Researcher: A cysteine in a loop of this archaeal ferredoxin sits at the heart of the site, where an antibody Fv meets it.

The target is: MKVLINRENCIGCGVCEALCPEVFEIDEDGFSKVKEPYRKGGPERGEVGEHLKGCVEEASSSCPVSVITVED

The starting Fv is: VH: EVQLQQSGPGLVKPSQTLSLTCAISGDSISKIVVHWNWIRQSPSRGLEWLGRTYYGPSWRNDYAVSVKSRITINPDTSKNQFSLQLNSVTPEDTAVYYCARQWFLGPGGGKGVIVAVWGQGTMVTVSS VL: QAVVTQPASVSGSPGQSITISCTGTSSEFRSENVISWYQQHPGKAPKLIIYEVSKRPSGISYRFSGSKSGNTASLTISGLQAEDEANYYCSSYYRHLSFGGGTKVTVL

Predicted structure:
């Protein structure tokens, strides 16, 4: 599963980190990033296995500004 | 139903510490995606955000720049409460103080910044 | 200094419509989803009347409507009634919650 964060439009609310802390965290600039084990290129991009699909989808759907997209 | 009940003294002497508590019923203080805020309102000012505490994935506290050097907000999970301490108060800290529950998910699956549950308010006067 | 600005007062006659503006920075108003409005009567806590720019919580009259264009959000009260006389606050969220300075609505 591929994960993409539109970091430019992130508001730094911490919802994604709270719902899926293994994959997401708020960086020092105050924006959501994909954590190192899952990162593919920049902080906005990642790829996760099937066991993380549930929490990543929950973070995506719960984001108040809808900046997290997911693709199989 | 979620309710917030405030407690604490309404009169504080200058240079002392203002201390308030907000008790939560119908929800857990450790509920993720919920921020627990303190907000005040003076007669000459509007609503002023002071700070918050929330859980995710550890406890976080954030404070308004205007009070950051004097404020502490603490969660108490065993009592399902959160507190406000404001040190070194002056008459300019005279205000009605509110605790408020902030959520990011609206009814029917909508998204937003939802501050629908407020404590009753505590008028705090700073005077000798 | 408020990051979000509102007029200090707005007045109207019973039955008329009034509009309250709320202007923020591009950062504060980047997303419609973070903009809310509150009504406050004297001695009472603020009451959420609009969220997500234009949505009403259960129990809020259809006379209250909201909109946004660019960095300006608007609250419209139609069919103005005496009970609408109150203070009205817009709020936004960028890293934390912020409030406008408030607008006193007077019903003439």
């Amino acid at each position: 599963m591929k994960v993409l964060i539109n970091r430019e439009n992130c508001i730094g609310c911490g919802v994604c980190e709270a719902l899926c802390p293994e994959v997401f965290e708020i960086d020092e600039d105050g924006f959501s990033k994909v954590k190192e084990p899952y990162r593919k290129g920049g902080p906005e991009r990642g790829e996760v296995g099937e066991h993380l699909k549930g929490c990543v989808e929950e973070a995506s759907s719960s984001c108040p500004v809808s900046v997290i997209t997911v693709e199989d | 139903e979620v309710q917030l009940q405030q407690s604490g003294p309404g009169l504080v002497k200058p240079s002392q510490t203002l201390s308030l508590t907000c008790a939560i019923s119908g929800d857990s203080i450790s509920k993720i995606v919920v921020h627990w805020n303190w907000i005040r309102q003076s007669p000459s000012r509007g609503l002023e955000w002071l700070g918050r505490t929330y859980y995710g994935p550890s406890w976080r506290n954030d404070y308004a720049v205007s009070v950051k050097s004097r404020i502490t907000i603490n969660p108490d999970t065993s009592k399902n409460q959160f507190s406000l301490q404001l040190n070194s108060v002056t008459p300019e800290d005279t205000a009605v103080y509110y605790c408020a529950r902030q959520w990011f998910l609206g009814p029917g699956g909508g998204k937003g910044v939802i501050v629908a549950v407020w404590g009753q308010g505590t008028m705090v006067t700073v005077s000798s | 200094q408020a990051v979000v600005t509102q007029p200090a007062s707005v007045s109207g006659s019973p039955g008329q419509s009034i509009t309250i503006s709320c202007t923020g920075t591009s950062s504060e108003f980047r997303s419609e989803n973070v903009i809310s409005w509150y009504q406050q009567h004297p001695g009472k806590a603020p009451k959420l009347i609009i969220y997500e720019v234009s949505k009403r919580p259960s129990g809020i009259s259809y006379r209250f409507s909201g909109s946004k264009s660019g960095n300006t959000a608007s609250l419209t009260i139609s069919g103005l009634q005496a009970e609408d006389e109150a203070n009205y606050y817009c709020s936004s969220y960028y890293r934390h919650l912020s409030f406008g300075g408030g607008t006193k609505v007077t019903v003439l």

Modeller: The structures and binding outcomes here are all computed predictions, not experimental measurements. Each chain is numbered sequentially; residues marked heavy or light are the antibody's, and the rest, like that Cys13, are the target's.

Researcher: Light Tyr94, in CDR-L3, rests against Ile11. What does Y94R do?

Modeller: It ranks far better and becomes the running best. The arginine hydrogen-bonds to the Cys10 backbone and lies against Phe31, though light Asn33 and light Arg95 each lose a contact. Its reach and positive charge probably suit this acidic target.

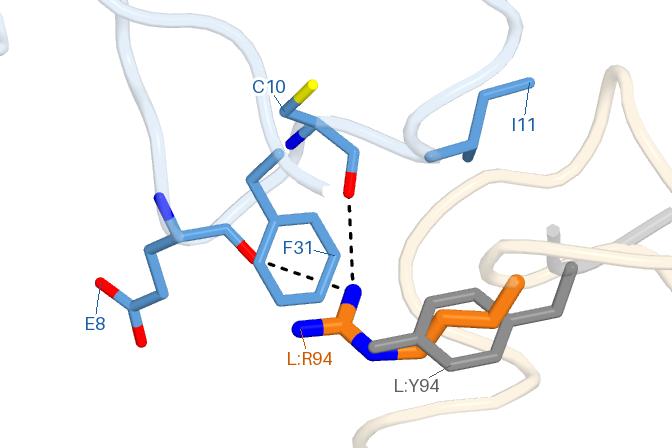
Light Y94R near target Glu8, Cys10, Ile11 and Phe31, with the old side chain gray, the new orange and the target blue. The close-ups each come from a single predicted structure, whose polar contacts are dashed; the description keeps to bonds found in a majority of the models.

Researcher: What about heavy I29V with heavy Y54R? Heavy Ile29 has no lasting contact, and heavy Tyr54, in CDR-H2, grazes Cys13 and Gly14.

Modeller: Predicted binding is improved, and both carry forward. The valine stays out of contact, while the arginine forms a salt bridge with Glu17, the likelier source of the gain.

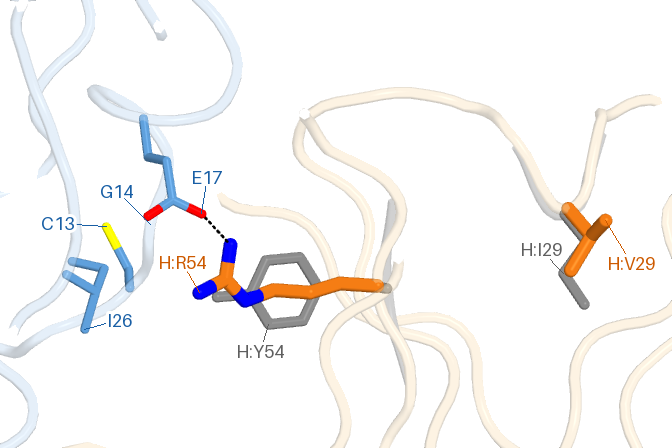
Heavy Y54R and I29V, with target Cys13, Gly14, Glu17 and Ile26.

Researcher: And heavy R54Y, reverting that bridging arginine alone?

Modeller: It ranks worse. The tyrosine finds no stable contact, and backbone hydrogen bonds gained elsewhere do not compensate. Since heavy Val29 remains, this isolates the arginine's contribution.

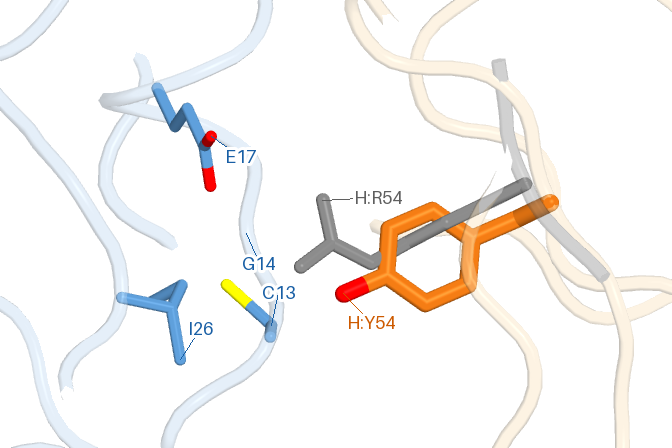
Heavy R54Y beside target Cys13, Gly14, Glu17 and Ile26.

Researcher: Heavy Phe104, in CDR-H3, covers Cys13, Val15 and Pro64, and light Ser31 brushes Val65. How does heavy F104I with light S31D fare?

Modeller: Predicted binding is sharply reduced. Isoleucine meets the same residues, aspartate presses against Val65, and heavy Val33 loses Leu19. The patch may prefer a broad ring, or the acidic target may repel aspartate; the effects cannot be separated.

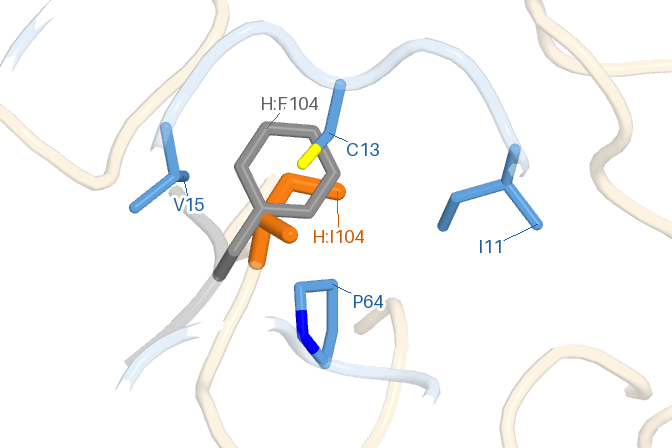
Heavy F104I among target Ile11, Cys13, Val15 and Pro64.

Researcher: Take heavy H35L, P57W and G112S together. The histidine touches Cys13 and hydrogen-bonds to its backbone, the proline sits against Pro21, and the glycine skims Pro64.

Modeller: That mutant ranks far worse. It has no reliable modelled placement, so its contacts are unknown. Leucine cannot supply the histidine's hydrogen bond and tryptophan may crowd the site, but neither explanation is established.

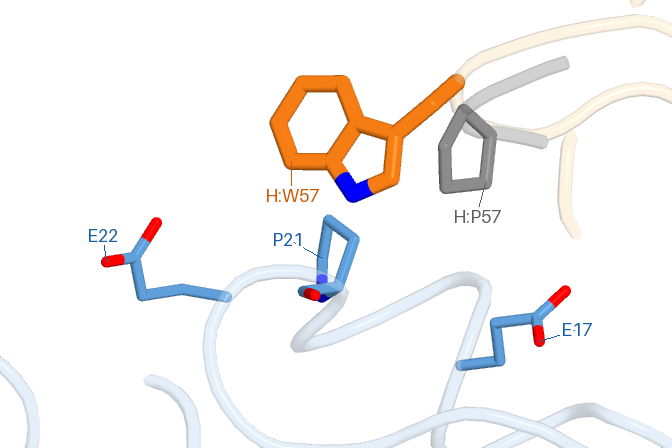
Heavy P57W laid onto the earlier design's pose, near target Glu17, Pro21 and Glu22.

Researcher: What of heavy L105H with light R30Y and R94M? Heavy Leu105 grazes Ser62, light Arg30 forms a salt bridge with Glu8 and touches Asn9, and light Arg94 lies against Phe31.

Modeller: The combination is predicted to diminish binding greatly. Histidine still grazes Ser62, tyrosine keeps only Asn9, and methionine shifts to Ile11. Losing two positive charges and a salt bridge is a plausible cause.

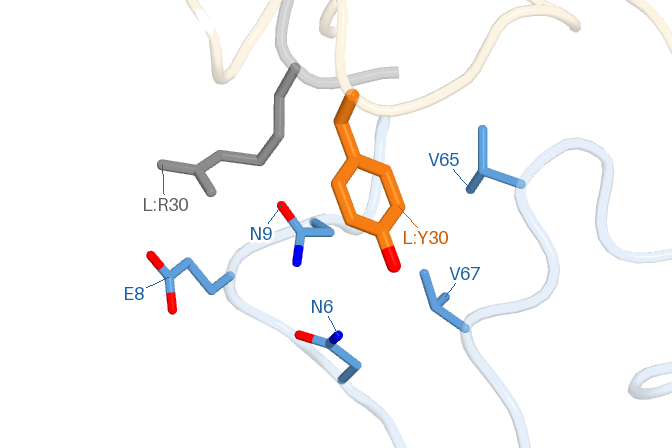
Light R30Y with target Asn6, Glu8, Asn9, Val65 and Val67.

Researcher: Suppose heavy V33F joins light R30G and V53A. Heavy Val33 contacts Val15 and Leu19, light Arg30 holds Glu8 and Asn9, and light Val53 has no steady partner.

Modeller: This ranks worse. Phenylalanine keeps the valine's partners, while glycine and alanine make no lasting contact. Light Arg94 gains hydrogen bonds to the Glu8 and Cys10 backbones, but the missing Glu8 salt bridge may matter more.

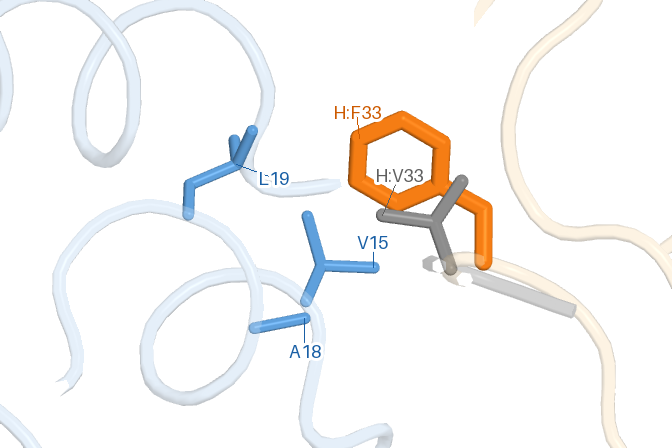
Heavy V33F facing target Val15, Ala18 and Leu19.

Researcher: Heavy Tyr55, Trp103 and Gly109 all lack steady target contacts. What happens with Y55L, W103L and G109S?

Modeller: Together they are predicted to boost binding, giving a new running best. Only heavy Leu55 reaches the target, just brushing Ala18, and heavy Val33 loses Leu19. The contacts do not explain the gain.

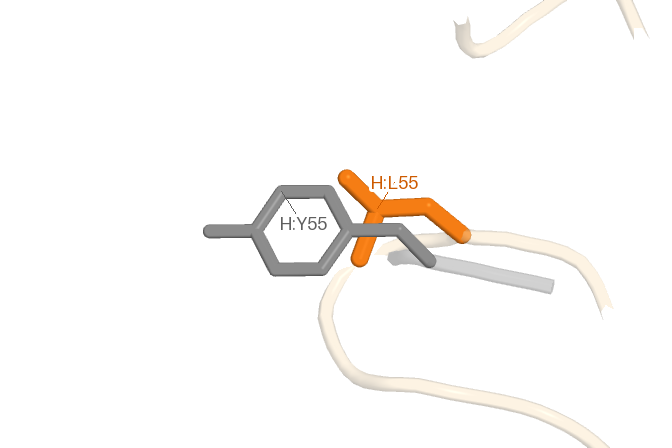
Heavy Y55L, with no target residue close enough to draw.

Researcher: Light Ser31, in CDR-L1, skims Ile11 and Val65. How about S31N?

Modeller: Predicted binding is essentially unchanged, so serine stays. Asparagine hydrogen-bonds to the Asn9 backbone and settles against Val65. The new bond may merely replace one with water.

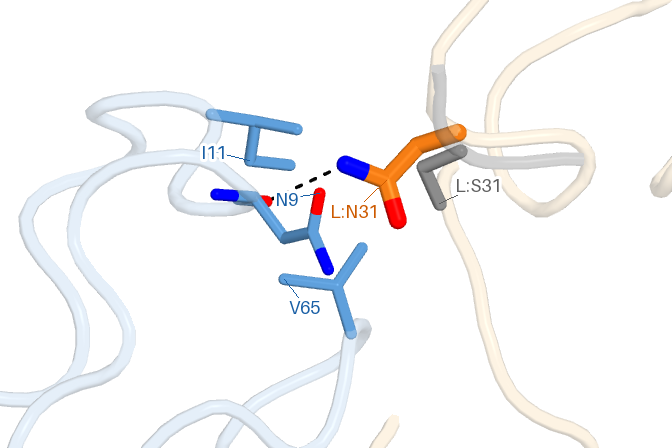
Light S31N near target Asn9, Ile11 and Val65.

Researcher: Light Arg95 pairs backbone to backbone with Ile11, hydrogen-bonds to the Asp29 backbone, and lies along Gly30 and Phe31. What does R95G do?

Modeller: It ranks far worse. Only the Ile11 backbone bond survives, suggesting that the side chain's grip on the Asp29 to Phe31 stretch is important.

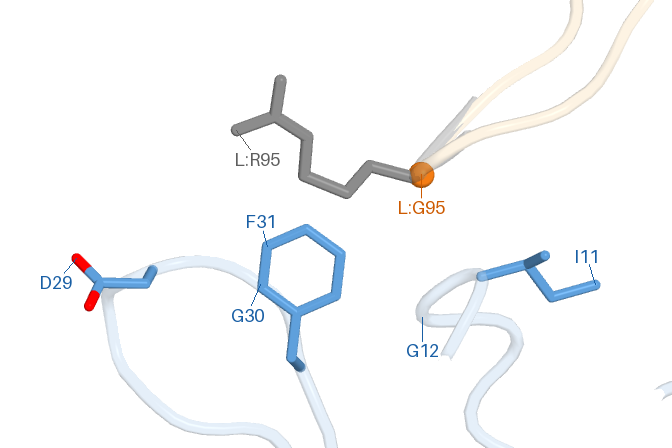
Light R95G with target Ile11, Gly12, Asp29, Gly30 and Phe31.

Researcher: And light R95E, replacing the same arginine?

Modeller: Again, predicted binding is greatly reduced. Glutamate retains Ile11 and Phe31 but loses Asp29 and Gly30, while light Arg30 and light Tyr93 each drop a contact. Length alone seems insufficient: glutamate cannot donate the arginine's hydrogen bond and brings negative charge near Asp29.

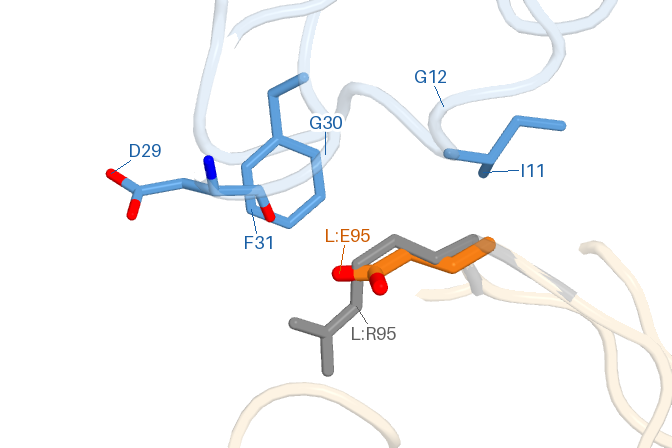
Light R95E with target Ile11, Gly12, Asp29, Gly30 and Phe31.

Researcher: Heavy Arg54 bridges to Glu17, and light Arg94 rests on Phe31. What about heavy R54N with light R94G?

Modeller: The pair ranks far worse. Asparagine only grazes Cys13, and glycine Ile11. Light Arg30, Tyr93 and Arg95 also lose contacts, so removing both arginines may loosen the wider interface.

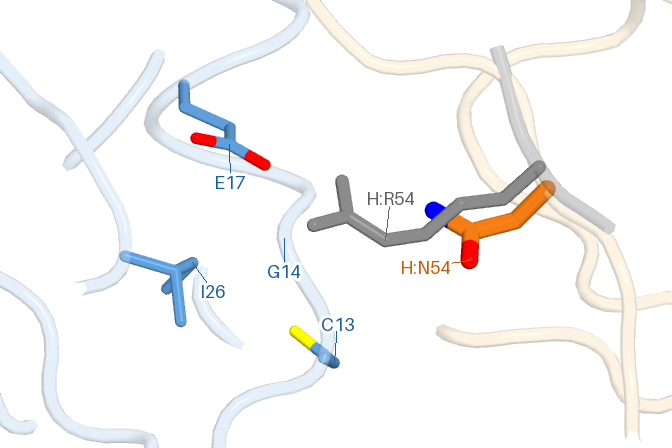
Heavy R54N near target Cys13, Gly14, Glu17 and Ile26.

Researcher: Heavy Pro57 sits against Glu17 and Pro21, and heavy Lys111 brushes Pro64 and Ser66. How do P57N and K111L compare?

Modeller: Predicted binding is reduced. Heavy Asn57 keeps Pro21 and makes a backbone hydrogen bond to Glu17, but leucine loses touch, and light Arg95 releases Asp29. Lost proline rigidity or lost positive charge could be responsible.

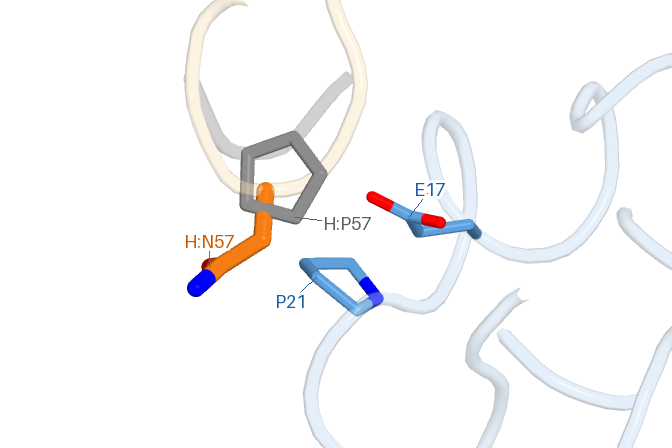
Heavy P57N beside target Glu17 and Pro21.

Researcher: What does heavy R54H do in place of the arginine paired with Glu17?

Modeller: It ranks worse. Histidine holds no steady contact; shorter and mostly neutral, it apparently cannot replace the salt bridge.

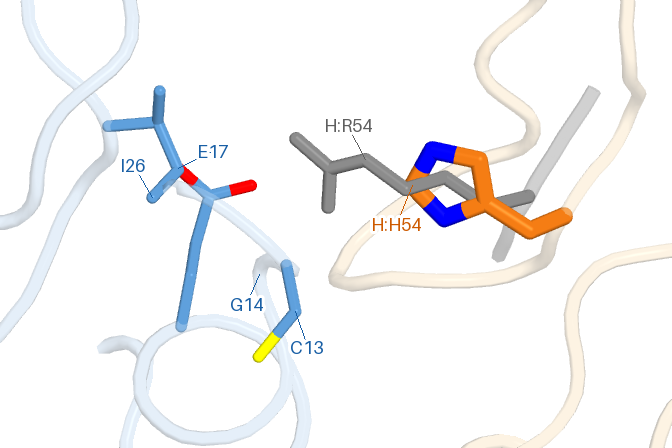
Heavy R54H near target Cys13, Gly14, Glu17 and Ile26.

Researcher: And light E28L, S31N and H96R together? Light Glu28 and His96 lack lasting contacts, while light Ser31 skims Ile11 and Val65.

Modeller: The mutant ranks about the same and is not kept. Asparagine again engages Asn9 and Val65, and heavy Phe104 and light Arg94 gain contacts, but the leucine and new arginine find no partner. Positive charge alone seems not to be enough.

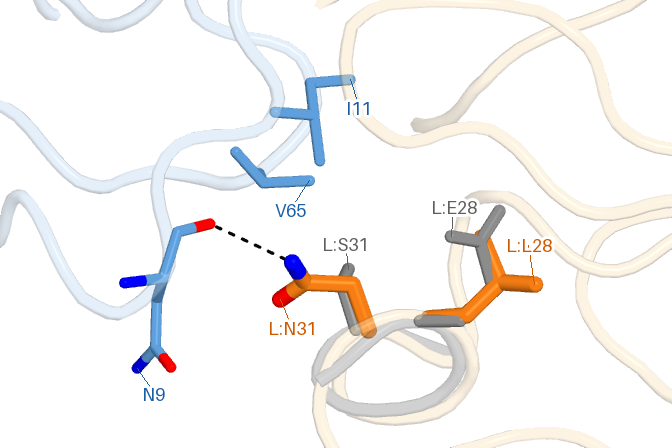
Light S31N and E28L, with target Asn9, Ile11 and Val65.

Researcher: Which design comes out on top?

Modeller: The one carrying light Y94R and heavy I29V, Y54R, Y55L, W103L and G109S. It ranks far better than the start, with a confidently predicted interface.

Its sequence is: VH: EVQLQQSGPGLVKPSQTLSLTCAISGDSVSKIVVHWNWIRQSPSRGLEWLGRTRLGPSWRNDYAVSVKSRITINPDTSKNQFSLQLNSVTPEDTAVYYCARQLFLGPGSGKGVIVAVWGQGTMVTVSS VL: QAVVTQPASVSGSPGQSITISCTGTSSEFRSENVISWYQQHPGKAPKLIIYEVSKRPSGISYRFSGSKSGNTASLTISGLQAEDEANYYCSSYRRHLSFGGGTKVTVL

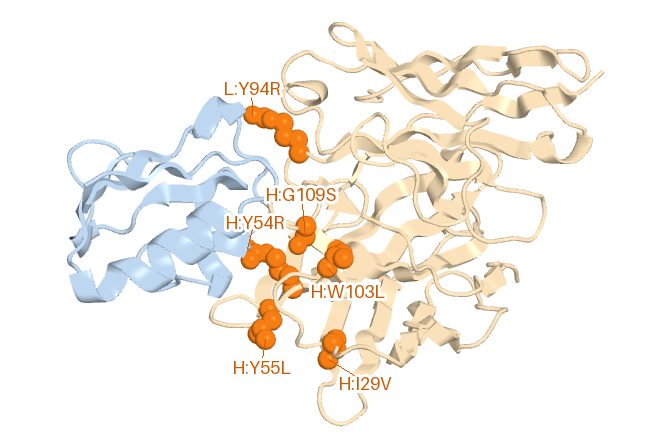
The whole final complex, target pale blue and binder pale orange, with side chains that differ from the start as orange spheres.

Researcher: So what does this target want?

Modeller: The predictions favor well-placed arginines around a hydrophobic center. Single substitutions support heavy Arg54 at Glu17, light Arg94 at Phe31 and light Arg95 along Asp29 to Phe31. Light Arg30 at Glu8 looks useful too, though it changes only alongside other substitutions, and heavy Arg60 adds another bridge to Glu17.

In the center, heavy Phe104 and light Tyr93 put rings against Cys13, and heavy His35 hydrogen-bonds to its backbone, though none is tested alone. Light position 31 accepts serine or asparagine. The predictions argue against shortening or neutralizing the contacting arginines, and against bringing negative charge to this acidic surface.